# Substitutions in a minibinder against a glycosyl transferase domain

The surface covered by this 71-residue minibinder combines the largely hydrophobic face of the target's C-terminal helix with neighboring helices and loops bearing aromatic and charged side chains. The target is a glycosyl transferase family 1 domain-containing protein from a marine sediment metagenome.

Target sequence: MGYVGFISPYKGLDRVIEAMTKIPDAGLLIGGGWHTAGAETRYIEDLKRDSLETLPGRCQWLGYVPDERLSTVYGAMRIVVYPSRMITESGALLMALSHGKAVIASDLRAVREKRKLGALMTFKSVADLRRKIKRLLKDGEARRELEEGAREYAEKNSWSSVAERHLGLYEEVISKFLK

Starting binder: SLSKEEIFEILFDEIYEDPFLYEYMKKNGATKKDAEDFISKLEKIIKELGKYEKKGQKALNYLKKELEKVF

Backbone model:
Amino acid sequence: MGYVGFISPYKGLDRVIEAMTKIPDAGLLIGGGWHTAGAETRYIEDLKRDSLETLPGRCQWLGYVPDERLSTVYGAMRIVVYPSRMITESGALLMALSHGKAVIASDLRAVREKRKLGALMTFKSVADLRRKIKRLLKDGEARRELEEGAREYAEKNSWSSVAERHLGLYEEVISKFLK
Amino acid sequence: SLSKEEIFEILFDEIYEDPFLYEYMKKNGATKKDAEDFISKLEKIIKELGKYEKKGQKALNYLKKELEKVF
């Protein structure tokens, strides 16, 4: 299991830790951290402590992952999870898809288009996430289908179309919440 | 229900992850100028933020620095 990206409360990494408490043979690999200083430092430290207590011997925190190491880090992950509570159109998600990873993401509006194209699987609750993790760990065919769908999504979506969609999400959020 | 302030903090955190988008763009044939054009479009969006513009500009300045590292 894995996560690579920015770590903050809305990114929902606590939901993955909770789901994995009942998946005793799975490990969790966490790449990334905090790139803006401030209040989230306590959040990350508390999350680390909780993860090491609740997933003893099964959770590893890598810290910052430089670009040249991304393929190796993703290669150690069978399943990548993006459990964000809101806004799931992120560079980190796109990078995981471009590396052909089997992804489980929160069922948010920005993600449903990718689900329809077979690029990823979605979840609605911690219990649902746990069931889908267990399924993909047992069912290598289902996992490979998601990996293939992720690669196809990245190949068929030009960088310009992806960048344009990314900007469109920012504009939509601004329009919805400034007016 | 989240406040406007909380929503914009989340938006800015998403922008701070956009260096992953640069790697995707480069891997898929984008040039440095293409990434600079993305930043220019994002800057126009940030200028419409009113009181949140200062925080948006901080995130944008970070992206400009990261662009030089990727390209």

All structures and binding effects described here are computed, not measured. Each step modifies the incumbent, the best design so far, and its substitutions are discarded unless stated otherwise. Residues belong to the binder unless marked as the target's.

## Step 1: p.Glu14Arg/p.Asp18Ala

In helix 1, Glu14 hydrogen-bonds to target Tyr10 and pairs with target Lys11, while Asp18 hydrogen-bonds to target Tyr170. The predicted outcome is a loss of affinity. Arg14 reaches the backbone of target Ile87 and Glu89 but sits near the lysine, and Ala18 makes no lasting contact. Charge repulsion and lost hydrogen bonds may both contribute.

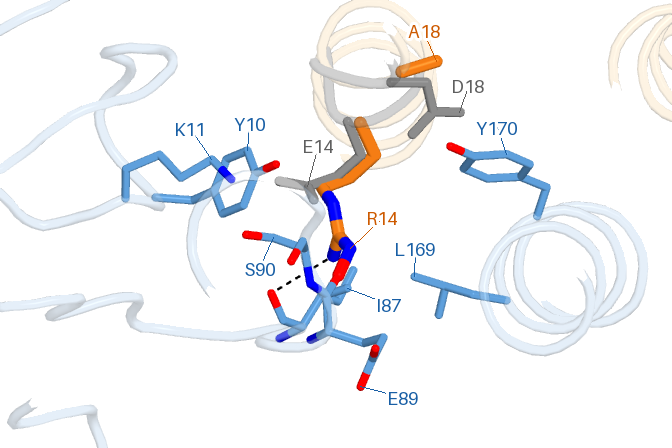
p.Glu14Arg/p.Asp18Ala near target Tyr10, Lys11 and Tyr170, with old side chains gray, new ones orange and target residues blue. Each close-up shows one of several predicted models, with close polar atoms joined by dashes; the text goes by what most predictions agree on, which may be fewer bonds.

## Step 2: p.Leu11Trp/p.Asp13Asn/p.Leu42Arg

Leu11 and Leu42 both rest on target Tyr170, and Asp13 touches target Phe6 and Tyr10. Swap in these substitutions and the binder is predicted to end up much weaker. No reliable pose emerges, perhaps because the hydrophobic face accommodates added bulk or charge poorly.

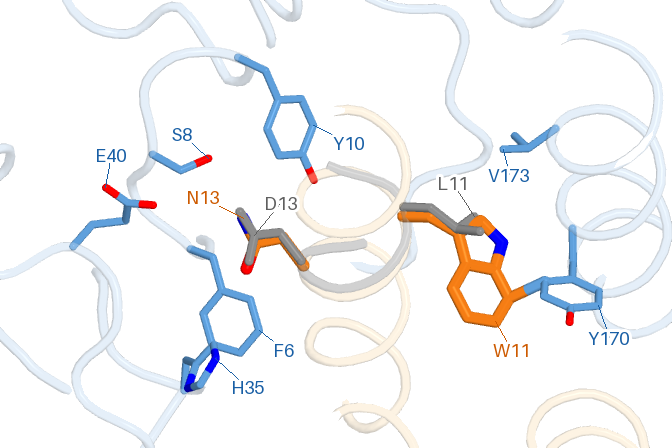
p.Leu11Trp/p.Asp13Asn with target Phe6, Tyr10 and Tyr170.

## Step 3: p.Ile7Lys/p.Asp18Asn

Ile7 lies against target Phe177, and Asp18 hydrogen-bonds to target Tyr170. The computed verdict is stabilizing for binding, and this variant becomes the incumbent. Lys7 and Asn18 preserve both interactions. Keeping the hydrogen bond without a charge may suit the aromatic surroundings, although neither substitution is tested alone.

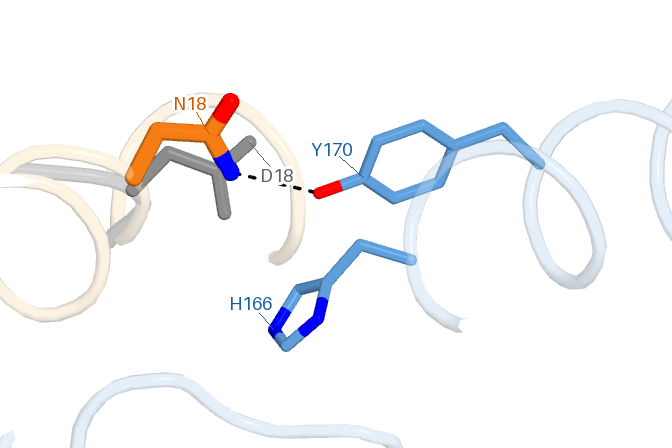
p.Asp18Asn beside target His166 and Tyr170.

## Step 4: p.Tyr24Ile/p.Glu48Val

Tyr24, late in helix 1, nestles among target Leu94, Ser98 and Val162 and hydrogen-bonds to the backbone of target Ala154 and Asn157. Glu48 grazes target Leu178. The prediction is a large loss of affinity, with no dependable placement of the binder. Isoleucine lacks tyrosine's reach and hydroxyl, making position 24 the likelier cause.

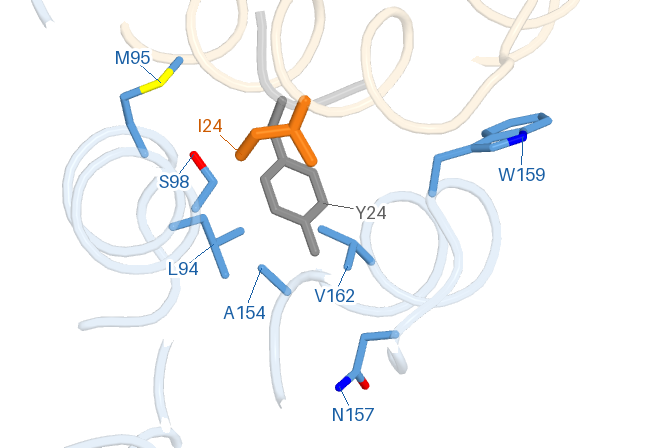
p.Tyr24Ile among target Leu94, Ala154, Asn157 and Val162.

## Step 5: p.Glu14Gln/p.Glu17Asp/p.Asp37Glu

Glu14 and Glu17 form salt bridges with target Lys11, whereas Asp37 has no regular partner. With these substitutions, the modelled binder ends up weaker. Gln14 still hydrogen-bonds to target Tyr10 but loses its salt bridge. Asp17 keeps its own but loses hydrogen bonds to target Phe6 and Ser90. Either loss could matter.

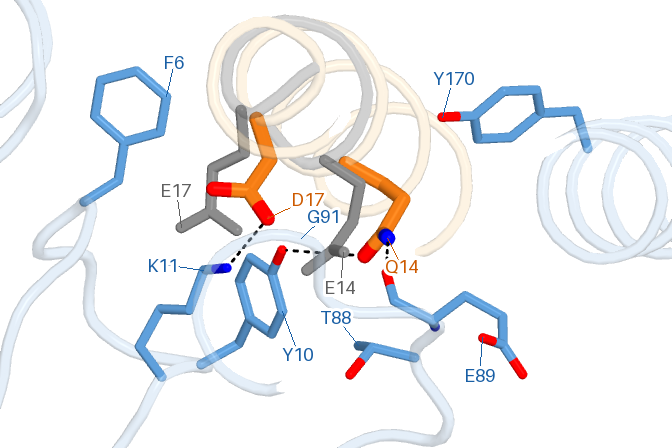
p.Glu14Gln/p.Glu17Asp near target Phe6, Tyr10 and Lys11.

## Step 6: p.Glu23Arg/p.Tyr24Glu/p.Glu48Trp

Glu23 touches target Asp67 and Met95, Tyr24 occupies its pocket, and Glu48 skims target Leu178. The computed verdict is strongly destabilizing for binding. The pose is uncertain, but a carboxylate probably substitutes poorly for the tyrosine ring.

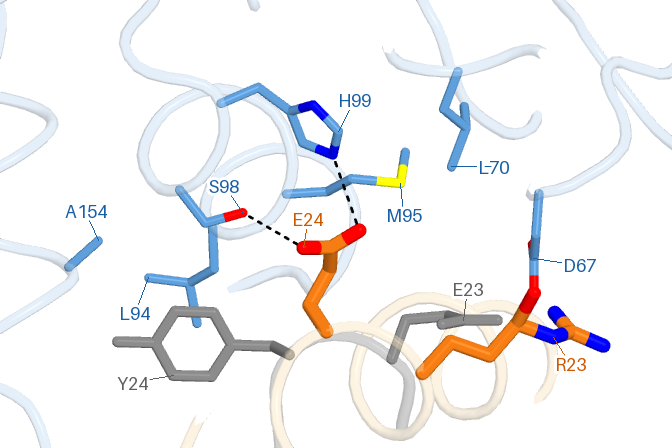
p.Glu23Arg/p.Tyr24Glu with target Asp67, Leu94 and Met95.

## Step 7: p.Tyr16Phe/p.Glu23Asp/p.Tyr24His

Tyr16 contacts target His35, Glu23 neighbors target Asp67, and Tyr24 bonds to the target backbone. Swap in all three and predicted binding ends up far weaker, without a credible pose. Histidine, though aromatic, may be too short to replace Tyr24.

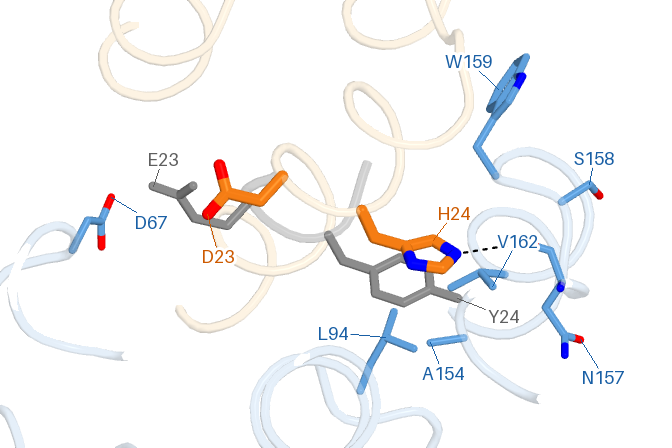
p.Glu23Asp/p.Tyr24His with target Asp67, Ala154 and Asn157.

## Step 8: p.Ile10Leu/p.Ala30Leu/p.Glu48Asn

Ile10 meets target Tyr10 and Met86, loop residue Ala30 abuts target Trp159, and Glu48 brushes target Leu178. The predicted outcome is a large affinity loss. No trustworthy contacts are available to explain it, although crowding at position 30 is plausible.

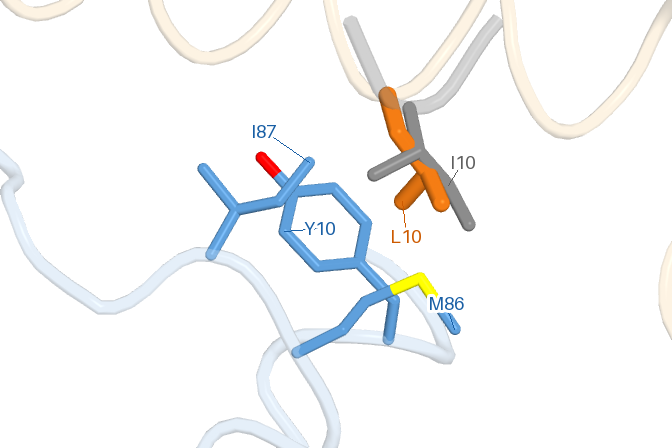
p.Ile10Leu beside target Tyr10, Met86 and Ile87.

## Step 9: p.Lys4Gln/p.Leu42Met

Lys4 touches target Leu178, and Leu42 in helix 2 touches target Tyr170. The modelled verdict is destabilizing for binding. Gln4 hydrogen-bonds to the backbone of target Phe177, Met42 contacts target Leu167 and Tyr170, and Phe8 leaves target Leu178. These mixed changes do not clearly explain the result.

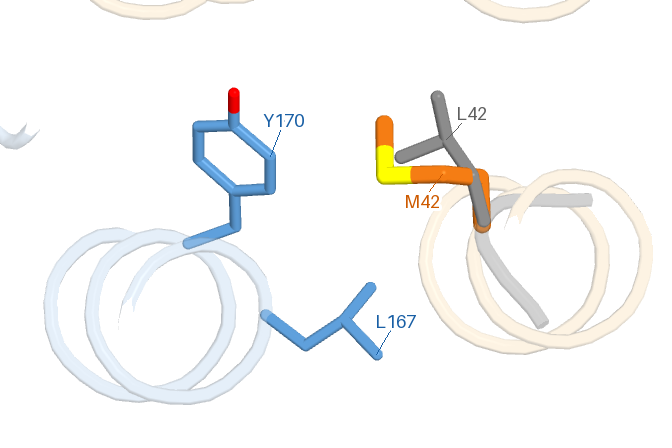
p.Leu42Met beside target Leu167 and Tyr170.

## Step 10: p.Leu2Val/p.Asn18Asp/p.Val70Gln

Leu2 contacts target Met86, Asn18 hydrogen-bonds to target Tyr170, and Val70 just reaches target Asp67. A large loss of affinity is predicted. Val2 and Gln70 keep those contacts, and Asp18 even adds a hydrogen bond to target His166. The contacts offer no explanation, but a cost for removing water from the carboxylate would agree with step 3.

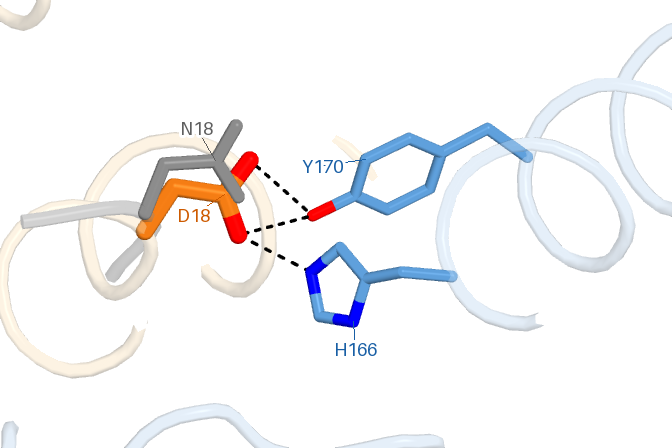
p.Asn18Asp beside target His166 and Tyr170.

## Step 11: p.Leu21Ala/p.Lys27Leu/p.Lys41Phe

Leu21, Lys27 and Lys41 lie against target His166, Ser98 and Leu167, respectively. Once these are swapped, the binder is expected to be much weaker. It cannot be placed with confidence, possibly because Ala21 leaves a cavity or Phe41 crowds the target helix.

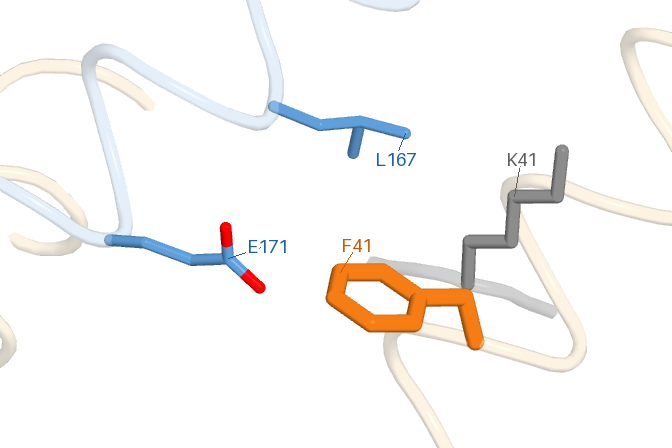
p.Lys41Phe, laid onto the earlier design's pose, near target Leu167 and Glu171.

## Step 12: p.Glu23Lys/p.Gly29Ala/p.Ala30Ile

Glu23 faces target Asp67, while Ala30 and, marginally, Gly29 touch target Trp159. The computed verdict is strongly destabilizing, and the binding mode is unresolved. Lysine should complement the aspartate, so suspicion falls on the enlarged loop residues, as in step 8.

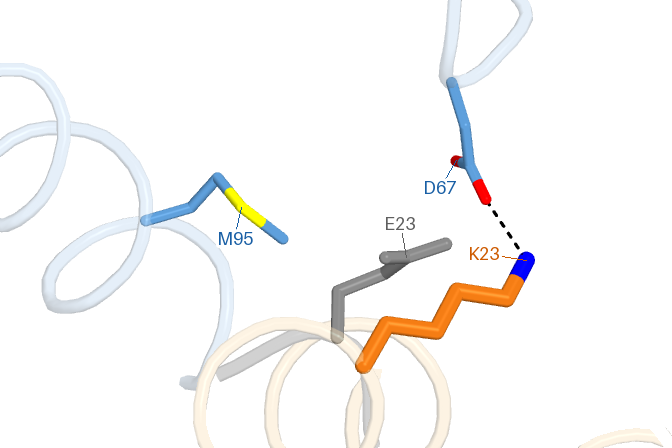
p.Glu23Lys with target Asp67 and Met95.

## Step 13: p.Phe8Ile/p.Glu14Tyr/p.Glu17Asp

Phe8 rests on target Leu178, and both glutamates pair with target Lys11. The predicted outcome is reduced affinity. Ile8 and Asp17 keep those partners, but Tyr14 shifts toward target Ile87, Glu89, Leu169 and Tyr170. Its new packing may not repay the lost salt bridge.

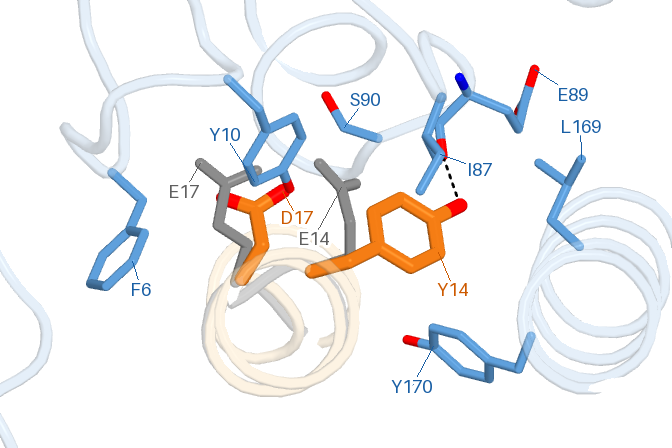
p.Glu14Tyr/p.Glu17Asp near target Phe6, Ile87 and Tyr170.

## Step 14: p.Glu17Asp/p.Pro19Val/p.Glu23Arg

Glu17 pairs with target Lys11, Pro19 makes no persistent contact, and Glu23 sits near the like charge of target Asp67. Swap in this set and the binder is predicted to end up stronger, becoming the incumbent. Arg23 forms a salt bridge with target Asp67 and a hydrogen bond with target Tyr64. Val19 meets target Phe6 and may regularize helix 1. These two are likelier contributors than Asp17, which keeps its salt bridge but also appears in discarded variants.

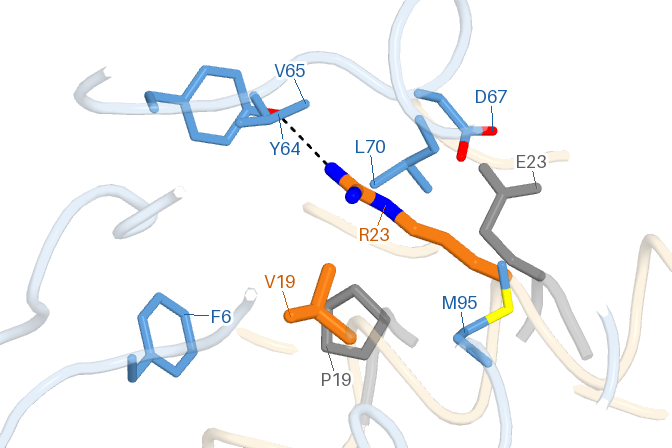
p.Pro19Val/p.Glu23Arg near target Phe6, Tyr64 and Asp67.

## Step 15: p.Phe8Val/p.Asp13Leu/p.Glu14Ile

Phe8 covers target Phe177 and Leu178, Asp13 touches target Tyr10, and Glu14 bonds to target Tyr10 and Lys11. The modelled verdict is strongly destabilizing for binding. Leu13 and Ile14 still touch the tyrosine, but the polar bonds at position 14 disappear and Val8 misses target Phe177. Both losses plausibly contribute.

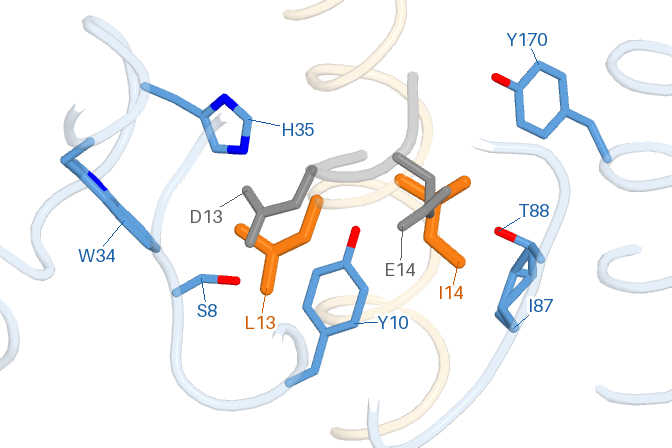
p.Asp13Leu/p.Glu14Ile near target Tyr10, Ile87 and Tyr170.

## Step 16: p.Asp13Glu/p.Tyr16Phe/p.Lys27Phe

Asp13 contacts target Tyr10, Tyr16 contacts target Thr36, and Lys27 spans target Ser98 and His99. The prediction is a loss of affinity. Glu13 gains a hydrogen bond to target Ser8 and Phe27 reaches target Met95, while Arg23 and Tyr24 shed contacts. The new ring at position 27 might disturb its neighbors, but the cause is unclear.

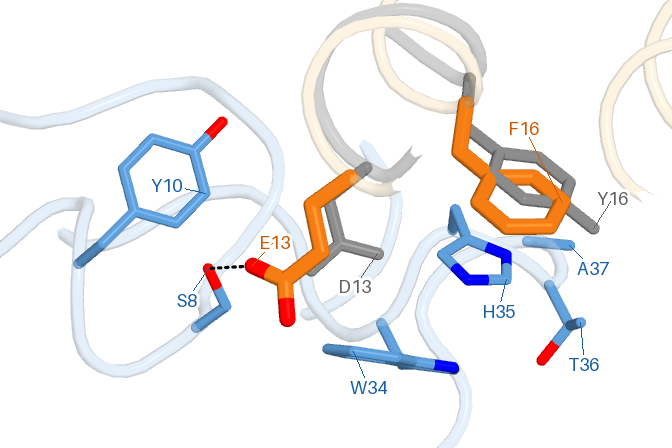
p.Asp13Glu/p.Tyr16Phe near target Ser8, Tyr10, Trp34 and His35.

## Step 17: p.Lys4Gln/p.Tyr16Glu/p.Glu48Ser

Lys4 grazes target Phe177 and Leu178, Tyr16 touches target Thr36, and Glu48 has no stable contact. With these swapped in, the modelled binder ends up stronger and becomes the incumbent. Gln4 hydrogen-bonds to the backbone of target Phe177, Glu16 lies against target His35, and Ser48 remains unengaged. Glutamate may suit the histidine, but no substitution is isolated, and the same Gln4 bond accompanies a predicted loss in step 9.

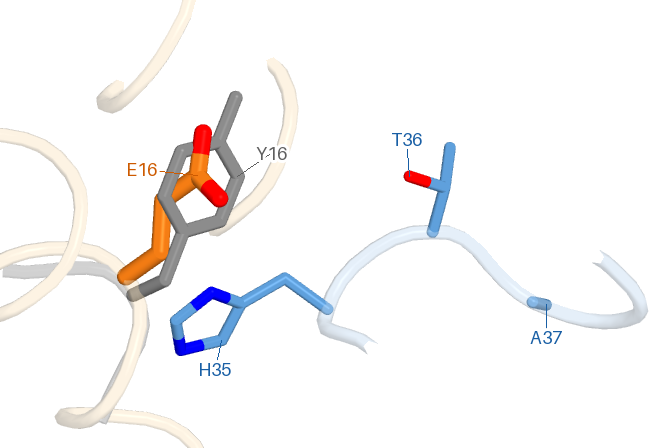
p.Tyr16Glu beside target His35, Thr36 and Ala37.

## The final design and the target's preferences

The best design overall carries p.Lys4Gln/p.Ile7Lys/p.Tyr16Glu/p.Glu17Asp/p.Asp18Asn/p.Pro19Val/p.Glu23Arg/p.Glu48Ser. It is predicted to bind far better than the starting binder, through a confidently modelled interface.

Final binder: SLSQEEKFEILFDEIEDNVFLYRYMKKNGATKKDAEDFISKLEKIIKSLGKYEKKGQKALNYLKKELEKVF

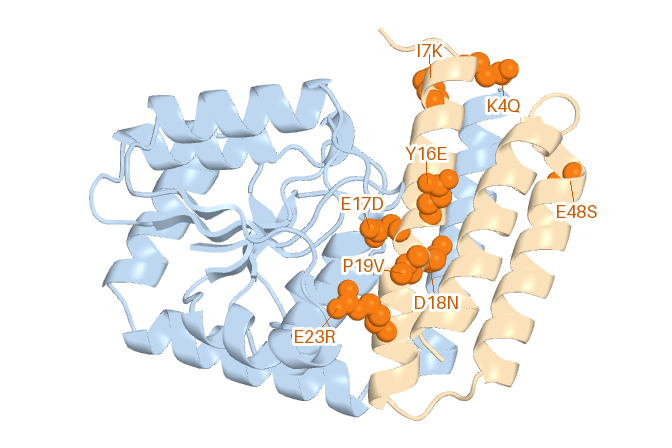
The final complex, with the target pale blue, the binder pale orange and side chains that differ from the start as orange spheres.

The predictions favor hydrophobic coverage of the target's C-terminal helix, supplied by Phe8, Leu11, Ile15, Leu21, Phe38 and Leu42, with Val19 and Phe20 against target Phe6. They also favor tyrosine at position 24 and a small residue at position 30, beside target Trp159. The preferred polar contacts are Glu14 and an acidic residue 17 at target Lys11, neutral Asn18 at target Tyr170, and Arg23 at target Asp67.

They disfavor replacing Tyr24, removing the negative charge of Glu14, returning a charge to position 18, and enlarging Ala30. Because substitutions always come in groups, each preference is an inference, and the roles of Ile15, Phe20 and Phe38 rest on modelled contacts alone.